Fitting a nanobody to a HigA2-like helix-turn-helix protein

A site made of both helices and loops asks two things of a binder: to cover exposed hydrophobic side chains without crowding them, and to compensate any polar groups it takes away from water. The HigA2-like helix-turn-helix domain-containing protein from Hyphomicrobiales poses this problem to the nanobody considered here.

The target sequence is: MKKPTSTKSSGNVFADLGLPNADEHLIKAEIVLGIAARIKSKGLTQAQASKLIGLAQPDVSKLLRGQFGGYSYERLFGFLVALGERVKIEVSDAKTKKQARVELEMS

The starting nanobody is: QLQLVESGGGLVQAGGSLRLSCTASGSTYLYGWFRQGPGKEREFVAVIFWLLDVTYYVDSVKGRFTISRDNAKNTLYLQMNSLKSEDTAVYYCAANGPRRIGNYYYWGKGTRVTVSS

Predicted starting complex, target first:
Amino acid sequence: MKKPTSTKSSGNVFADLGLPNADEHLIKAEIVLGIAARIKSKGLTQAQASKLIGLAQPDVSKLLRGQFGGYSYERLFGFLVALGERVKIEVSDAKTKKQARVELEMS
Amino acid sequence: QLQLVESGGGLVQAGGSLRLSCTASGSTYLYGWFRQGPGKEREFVAVIFWLLDVTYYVDSVKGRFTISRDNAKNTLYLQMNSLKSEDTAVYYCAANGPRRIGNYYYWGKGTRVTVSS
């Protein structure tokens, strides 16, 4: 066995954990990882990030510790934009792909 | 190319402890431990999000296993306490692929843990 792929991961760690709405949770997790990476790359403290994105510092801390399920995509994208990210939404025909889905690709 | 090398497996009596290590040749976003018992499918054990200091565990190991990371040594750990015969498996370290956290792409070759009664 070259790679241990006999236990087929769904491609979604939250689905593997049995969480409800795992696909949505994964997309939000990817956005939050982007937020965390941007905060780190800009050298911001959580207090500085709090002021920039308009979210109270305790809530920034909770967000970065994985408590993001209650945030809408709109709010999370807003945090990315406030941190200087450009969010571009492309919609295309998924027939040539396996299944339609939302994807996040960070530079 | 990310390479993962596990160590620390062995024979241990039920109730005992082992600490597994996984040294990574680079950094990425999501690391995890999986295991495959005799005649069973590989199952998720624990995951850690590198930047978020967030961990998740399969229910059967909660309270007994602890995943952690030493950033300076680029090493992932699994502390396994109160071991049971059901924990007998080959344990694999895994990490996400280059662009997404969706799939575990990089895998170690595994380290064997045998829990005897």

All structures and effects on binding are computed by a model, not measured. Residues are numbered sequentially along each chain, not by an antibody scheme. Each mutant carries swaps in the binder and is compared with the template, the best design so far.

P98S leaves predicted binding about the same. Neither proline nor serine holds a steady contact with the target, and although binder Leu51 newly reaches target Ala36 and Lys40, the swap is not kept.

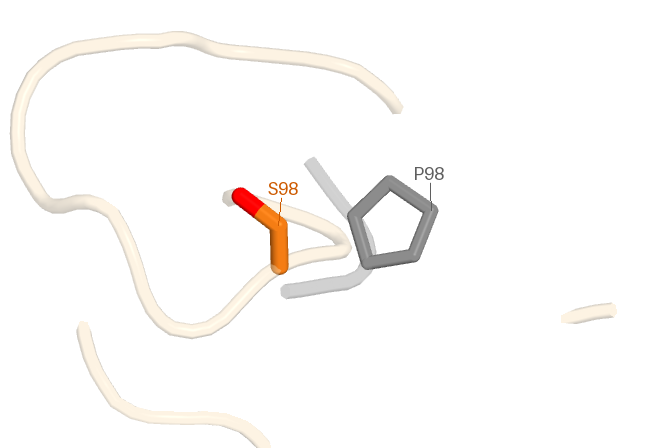
The P98S swap, with the old side chain gray and the new one orange; target residues, blue in close-ups, are too distant to appear here. Throughout, dashed lines are the polar contacts of just the one model drawn; the text follows the consensus of the predictions, so the two can differ.

G97T is predicted to impair binding and is dropped. Binder Gly97 has no lasting contact, yet with threonine the model cannot place the nanobody confidently. The contacts do not explain why.

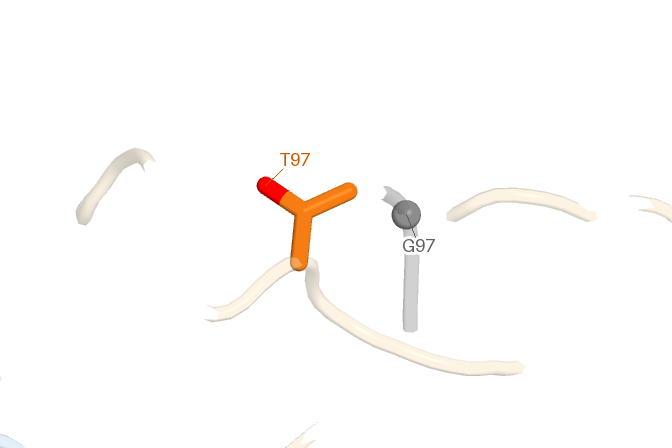
The G97T swap, with no target residue near enough to draw.

For W50V the predicted effect is neutral, and the template stands. The tryptophan has no steady partner and the valine only grazes target Leu33, so the large ring seems dispensable.

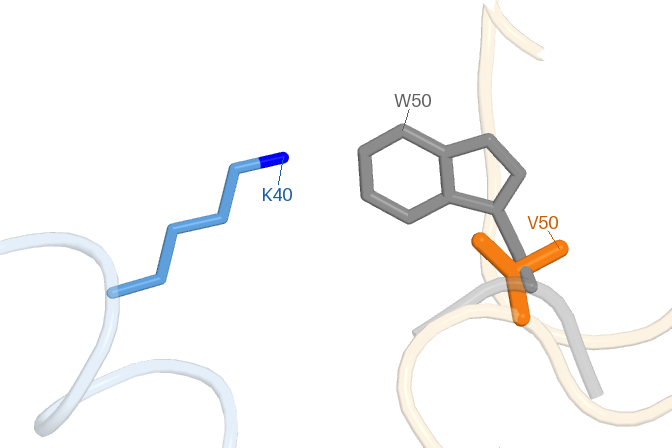
The W50V swap beside target Lys40.

The mutant combining L51N, L52K and Y105F is less likely to bind, by the model, and is discarded. In the template, binder Leu51 rests on target Ala37 and binder Leu52 on target Val32 and Leu33, while binder Tyr105 has no stable contact. The mutant has no reliable placement. Setting polar and charged groups against a nonpolar helix face is a plausible cause, though none of these swaps is tested alone.

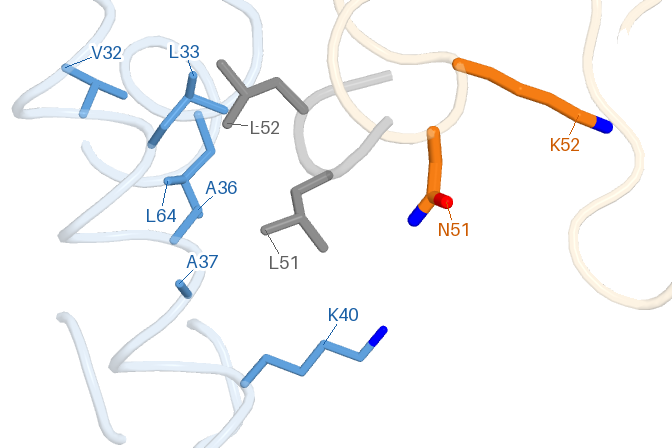
The L51N and L52K swaps, laid onto the template's pose, with target Val32, Leu33, Ala36, Ala37, Lys40 and Leu64.

F49N has a negative predicted effect and is not kept. The binder's phenylalanine lies against target Phe14 and Leu33, whereas asparagine leaves the complex uncertain. A polar amide probably suits these oily neighbours poorly.

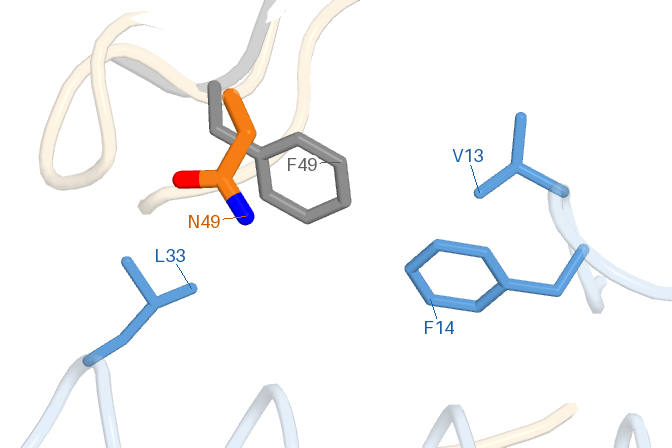
The F49N swap with target Val13, Phe14 and Leu33.

I101Y makes little difference to predicted binding, so isoleucine stays. Both side chains meet target Glu30 and Leu33, but tyrosine exchanges target Leu26 for Met106. The backbone hydrogen bond of binder Gly102 also moves from target Asn12 to Glu30. Gains and losses appear to balance.

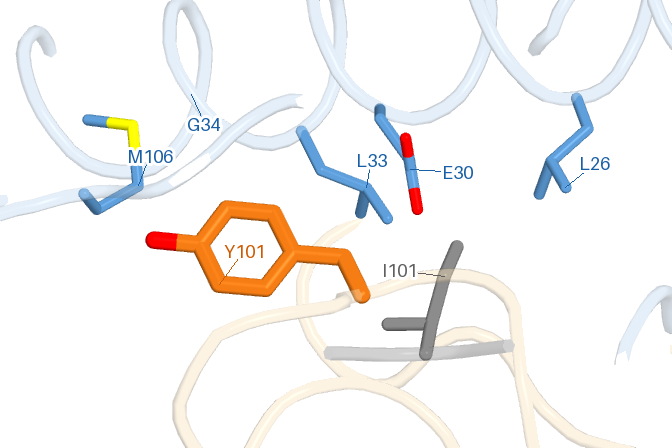
The I101Y swap with target Leu26, Glu30, Leu33, Gly34 and Met106.

F49G is predicted to impair binding and is set aside. Glycine has no side chain to cover target Phe14 and Leu33, and the model finds no convincing arrangement. Together with the asparagine result, this suggests that the position needs hydrophobic bulk.

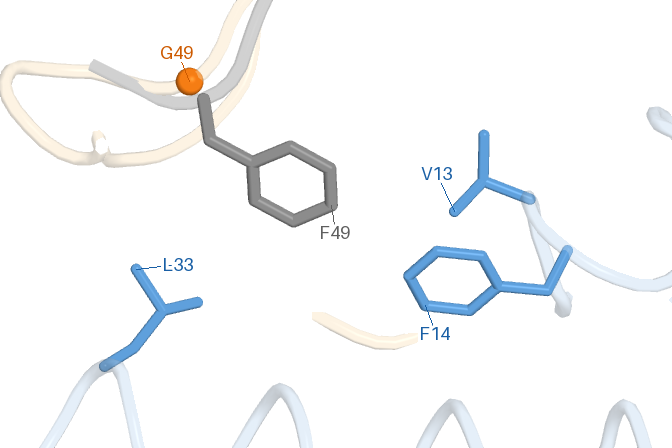
The F49G swap, laid onto the template's pose, with target Val13, Phe14 and Leu33.

Together, Y29E, V54A and Y104P are predicted to improve binding, and this mutant becomes the template. Binder Glu29 lies against target Leu33, where tyrosine had no steady contact. Binder Ala54 only brushes target Arg65 and Gly66, whereas valine sat against the arginine, and binder Pro104 gives up the tyrosine's faint contact with target Val13. Elsewhere, a hydrogen bond forms between the backbones of binder Asp53 and target Leu64, while that between binder Gly102 and target Asn12 disappears. This mutant alone cannot show which swap is responsible.

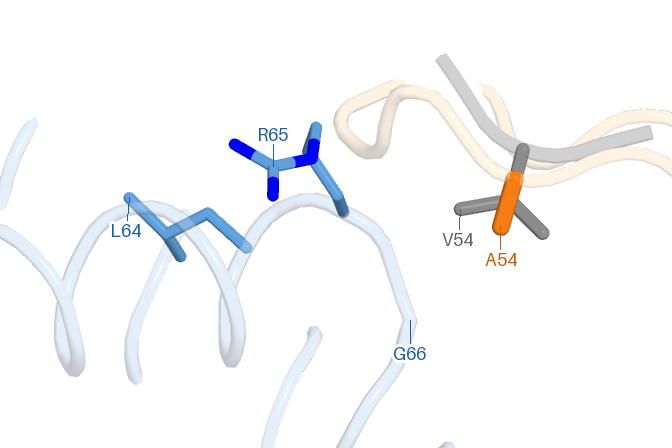
The V54A swap with target Leu64, Arg65 and Gly66.

With Y56M, the predicted effect is negative, and tyrosine is retained. Binder Tyr56 covers target Phe14 and Leu17 and hydrogen-bonds to target His25. Methionine offers neither ring nor hydroxyl, which may be why the mutant cannot be positioned with confidence.

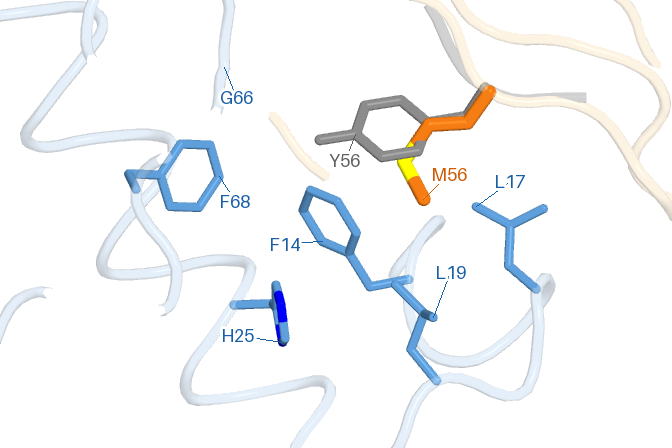
The Y56M swap with target Phe14, Leu17, Leu19, His25, Gly66 and Phe68.

F49L makes the nanobody far more likely to bind, by the model, and is carried forward. Phenylalanine touched target Phe14, Ala29 and Leu33, while leucine keeps Phe14 and the nanobody shifts. Binder Leu30 and Val47 now meet target Val13, and binder Phe44 reaches target Asp16. Binder Asp53 loses its backbone bond, and binder Tyr56 leaves target Leu17. Leucine probably preserves the hydrophobic cover that asparagine and glycine lack, while allowing a better seating than the larger, flat ring.

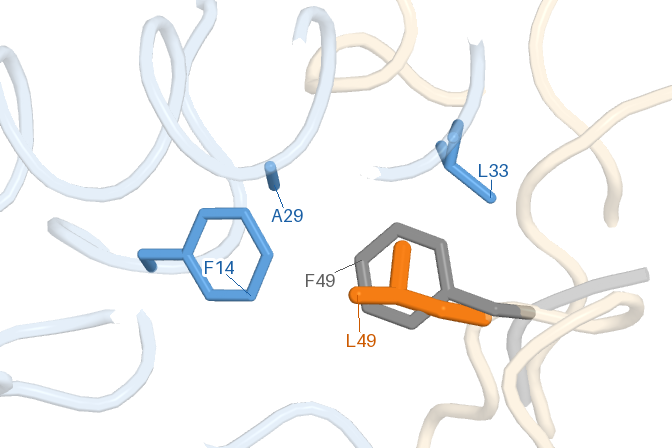
The F49L swap with target Phe14, Ala29 and Leu33.

On this template, G97T has a positive predicted effect and is kept. Where glycine had no steady partner, threonine lightly touches target Ser6. Binder Trp107 also settles against target Thr5, while binder Phe44 leaves target Asp16. The same swap was unfavorable in the starting design, so its value depends on context; the intervening swaps may let it help engage the target's N-terminal loop.

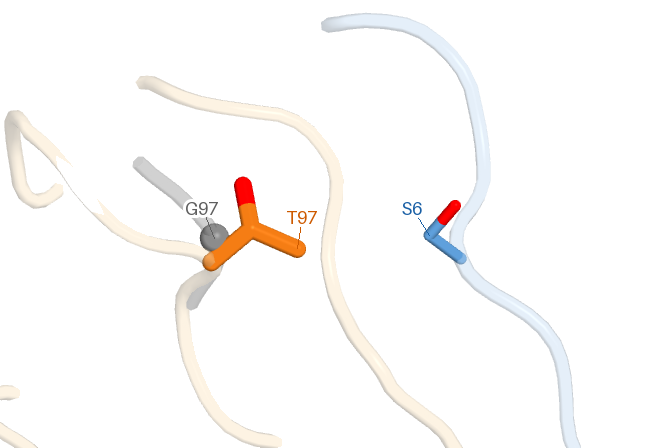
The G97T swap beside target Ser6.

The combination of E29Y, L51A and R99G is predicted to impair binding severely and is rejected. Binder residue 29 still meets target Leu33, but binder Ala51 gives up the leucine's hold on target Ala36 and Ala37, and binder Gly99 loses the arginine's salt bridge to target Glu105. The nanobody shifts, also parting binder Trp107 from target Thr5. With several changes at once, the cause cannot be assigned.

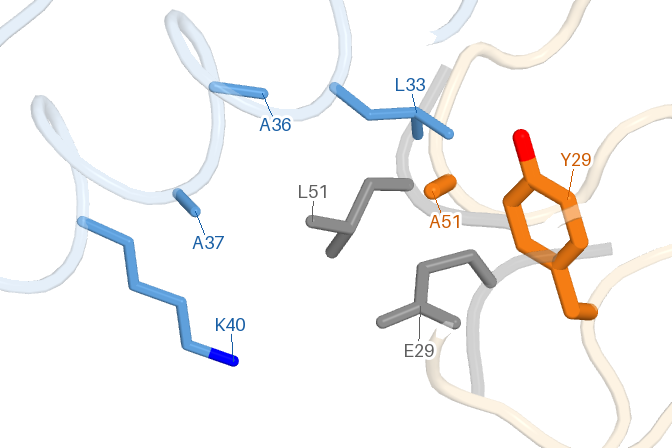
The L51A and E29Y swaps with target Leu33, Ala36, Ala37 and Lys40.

V47M has a strongly negative predicted effect, so valine stays. In the template it rests on target Leu17, whereas methionine reaches target Val13 and Phe14. Binder Leu49 loses target Phe14, and binder Tyr56 gains target Leu17 but loses target Leu19 and the hydrogen bond to target His25. The longer side chain seems to make its own contacts at the expense of more valuable ones.

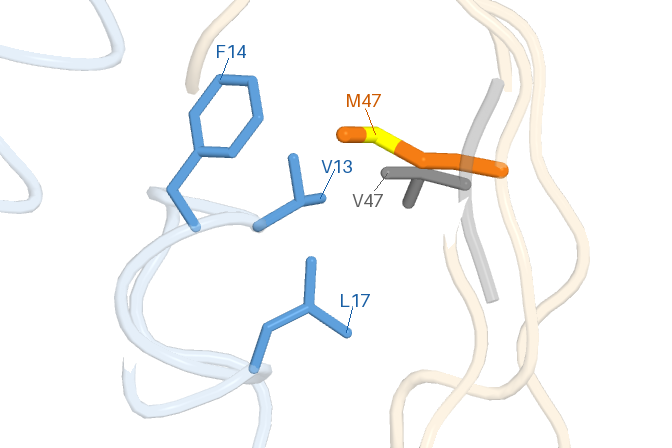
The V47M swap with target Val13, Phe14 and Leu17.

R99G alone leaves predicted binding essentially unchanged and is not adopted. The salt bridge to target Glu105 disappears, and glycine only skims target Glu30 and Met106. Ion pairs open to water often contribute little, and this loss is unlikely by itself to explain the earlier triple mutant containing R99G.

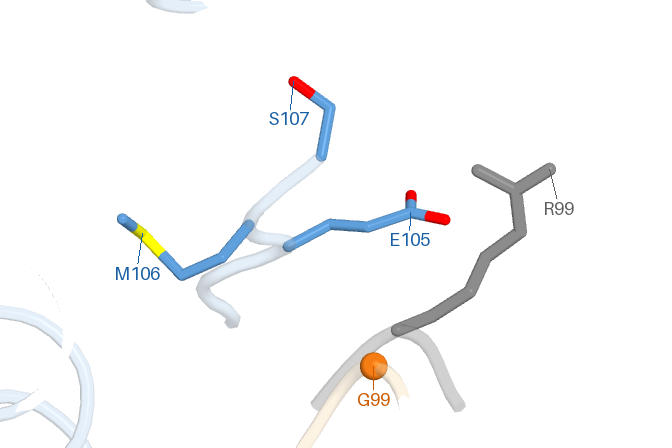
The R99G swap with target Glu105, Met106 and Ser107.

A mutant carrying Y56F, R100A and Y105W is much less likely to bind, by the model, and is dropped. In the template, binder Tyr56 lies against target Phe14, Leu19 and His25, hydrogen-bonding to the histidine. Binder Arg100 grazes target Glu30, and binder Tyr105 pairs its backbone with that of target Thr7. The mutant gives no dependable complex in which to trace the losses.

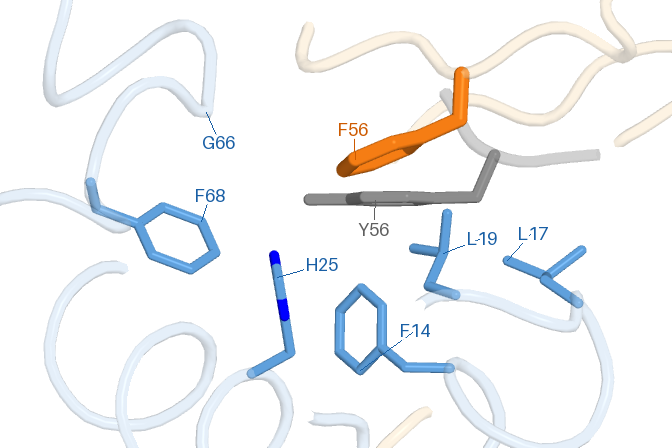
The Y56F swap of the triple mutant, with target Phe14, Leu17, Leu19, His25, Gly66 and Phe68.

Y56F alone is predicted to impair binding greatly, and the template stands. Phenylalanine keeps the ring but lacks the hydroxyl, and the placement again becomes uncertain. This swap is enough to account for the preceding result. Since methionine also fares poorly, the hydrogen bond to target His25 probably supplies something that hydrophobic contact cannot.

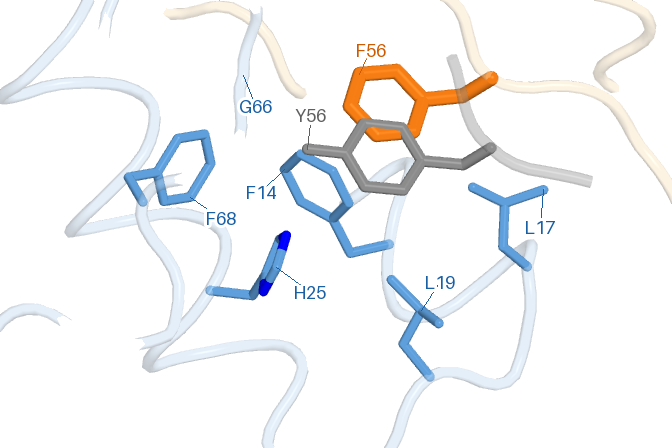
The single Y56F swap, with target Phe14, Leu17, Leu19, His25, Gly66 and Phe68.

For E29Y alone, the predicted effect is strongly negative, and glutamate is retained. Tyrosine loses the contact with target Leu33 and the nanobody shifts, separating binder Val47 from target Leu17 and binder Leu49 from target Phe14 and Leu33. Binder Glu29 therefore matters in this template, and its loss could explain the triple mutant containing E29Y. No salt bridge is seen for it, so its advantage may lie in fit, though the contacts do not settle this.

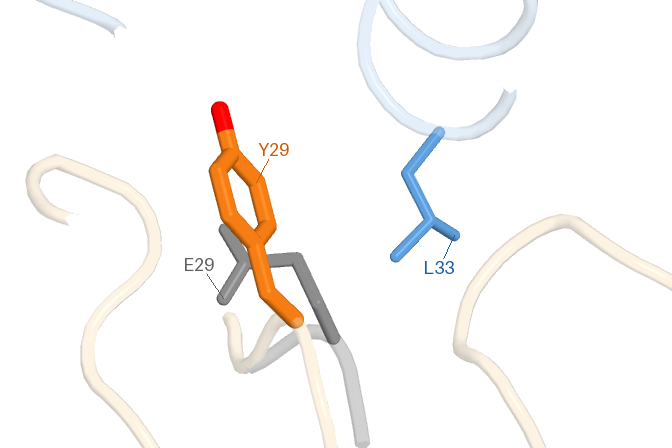
The E29Y swap beside target Leu33.

The best design overall carries Y29E, F49L, V54A, G97T and Y104P. Its interface is modelled with confidence, and it is predicted to be far more likely to bind than the starting nanobody.

Its sequence is: QLQLVESGGGLVQAGGSLRLSCTASGSTELYGWFRQGPGKEREFVAVILWLLDATYYVDSVKGRFTISRDNAKNTLYLQMNSLKSEDTAVYYCAANTPRRIGNPYYWGKGTRVTVSS

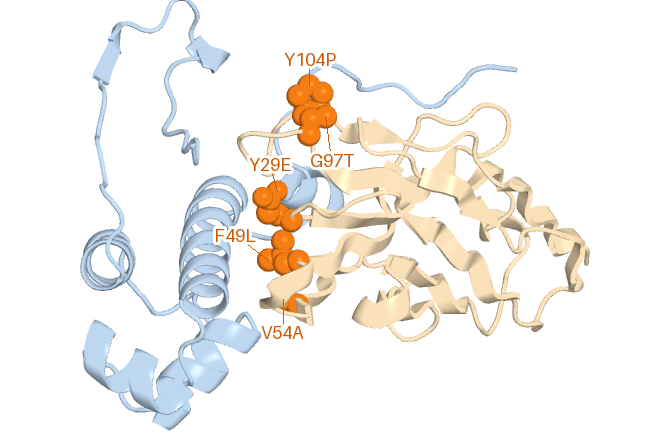
The final complex, with the target pale blue, the binder pale orange and the side chains that differ from the start as orange spheres.

Against this target, the predictions favor closely sized hydrophobic cover for target Phe14, Leu17 and Leu33, joined to a well-placed hydrogen bond. On the binder, that means a compact valine at 47, an aliphatic leucine at 49, glutamate at 29, and tyrosine at 56 with its hydroxyl available to target His25. Binder Leu51, Leu52 and Ile101 cover the helix around target Leu33, although the leucines are tested only in combined swaps and position 101 tolerates tyrosine. Binder residues 104 to 107 follow the target's N-terminal loop, and threonine at 97 helps in the later template but not in the starting one.

The predictions disfavor asparagine or glycine at binder position 49, a longer methionine at 47, tyrosine at 29 and loss of the hydroxyl at 56, and probably polar residues at 51 and 52. They are largely indifferent to the tryptophan at 50 and the salt bridge from 99.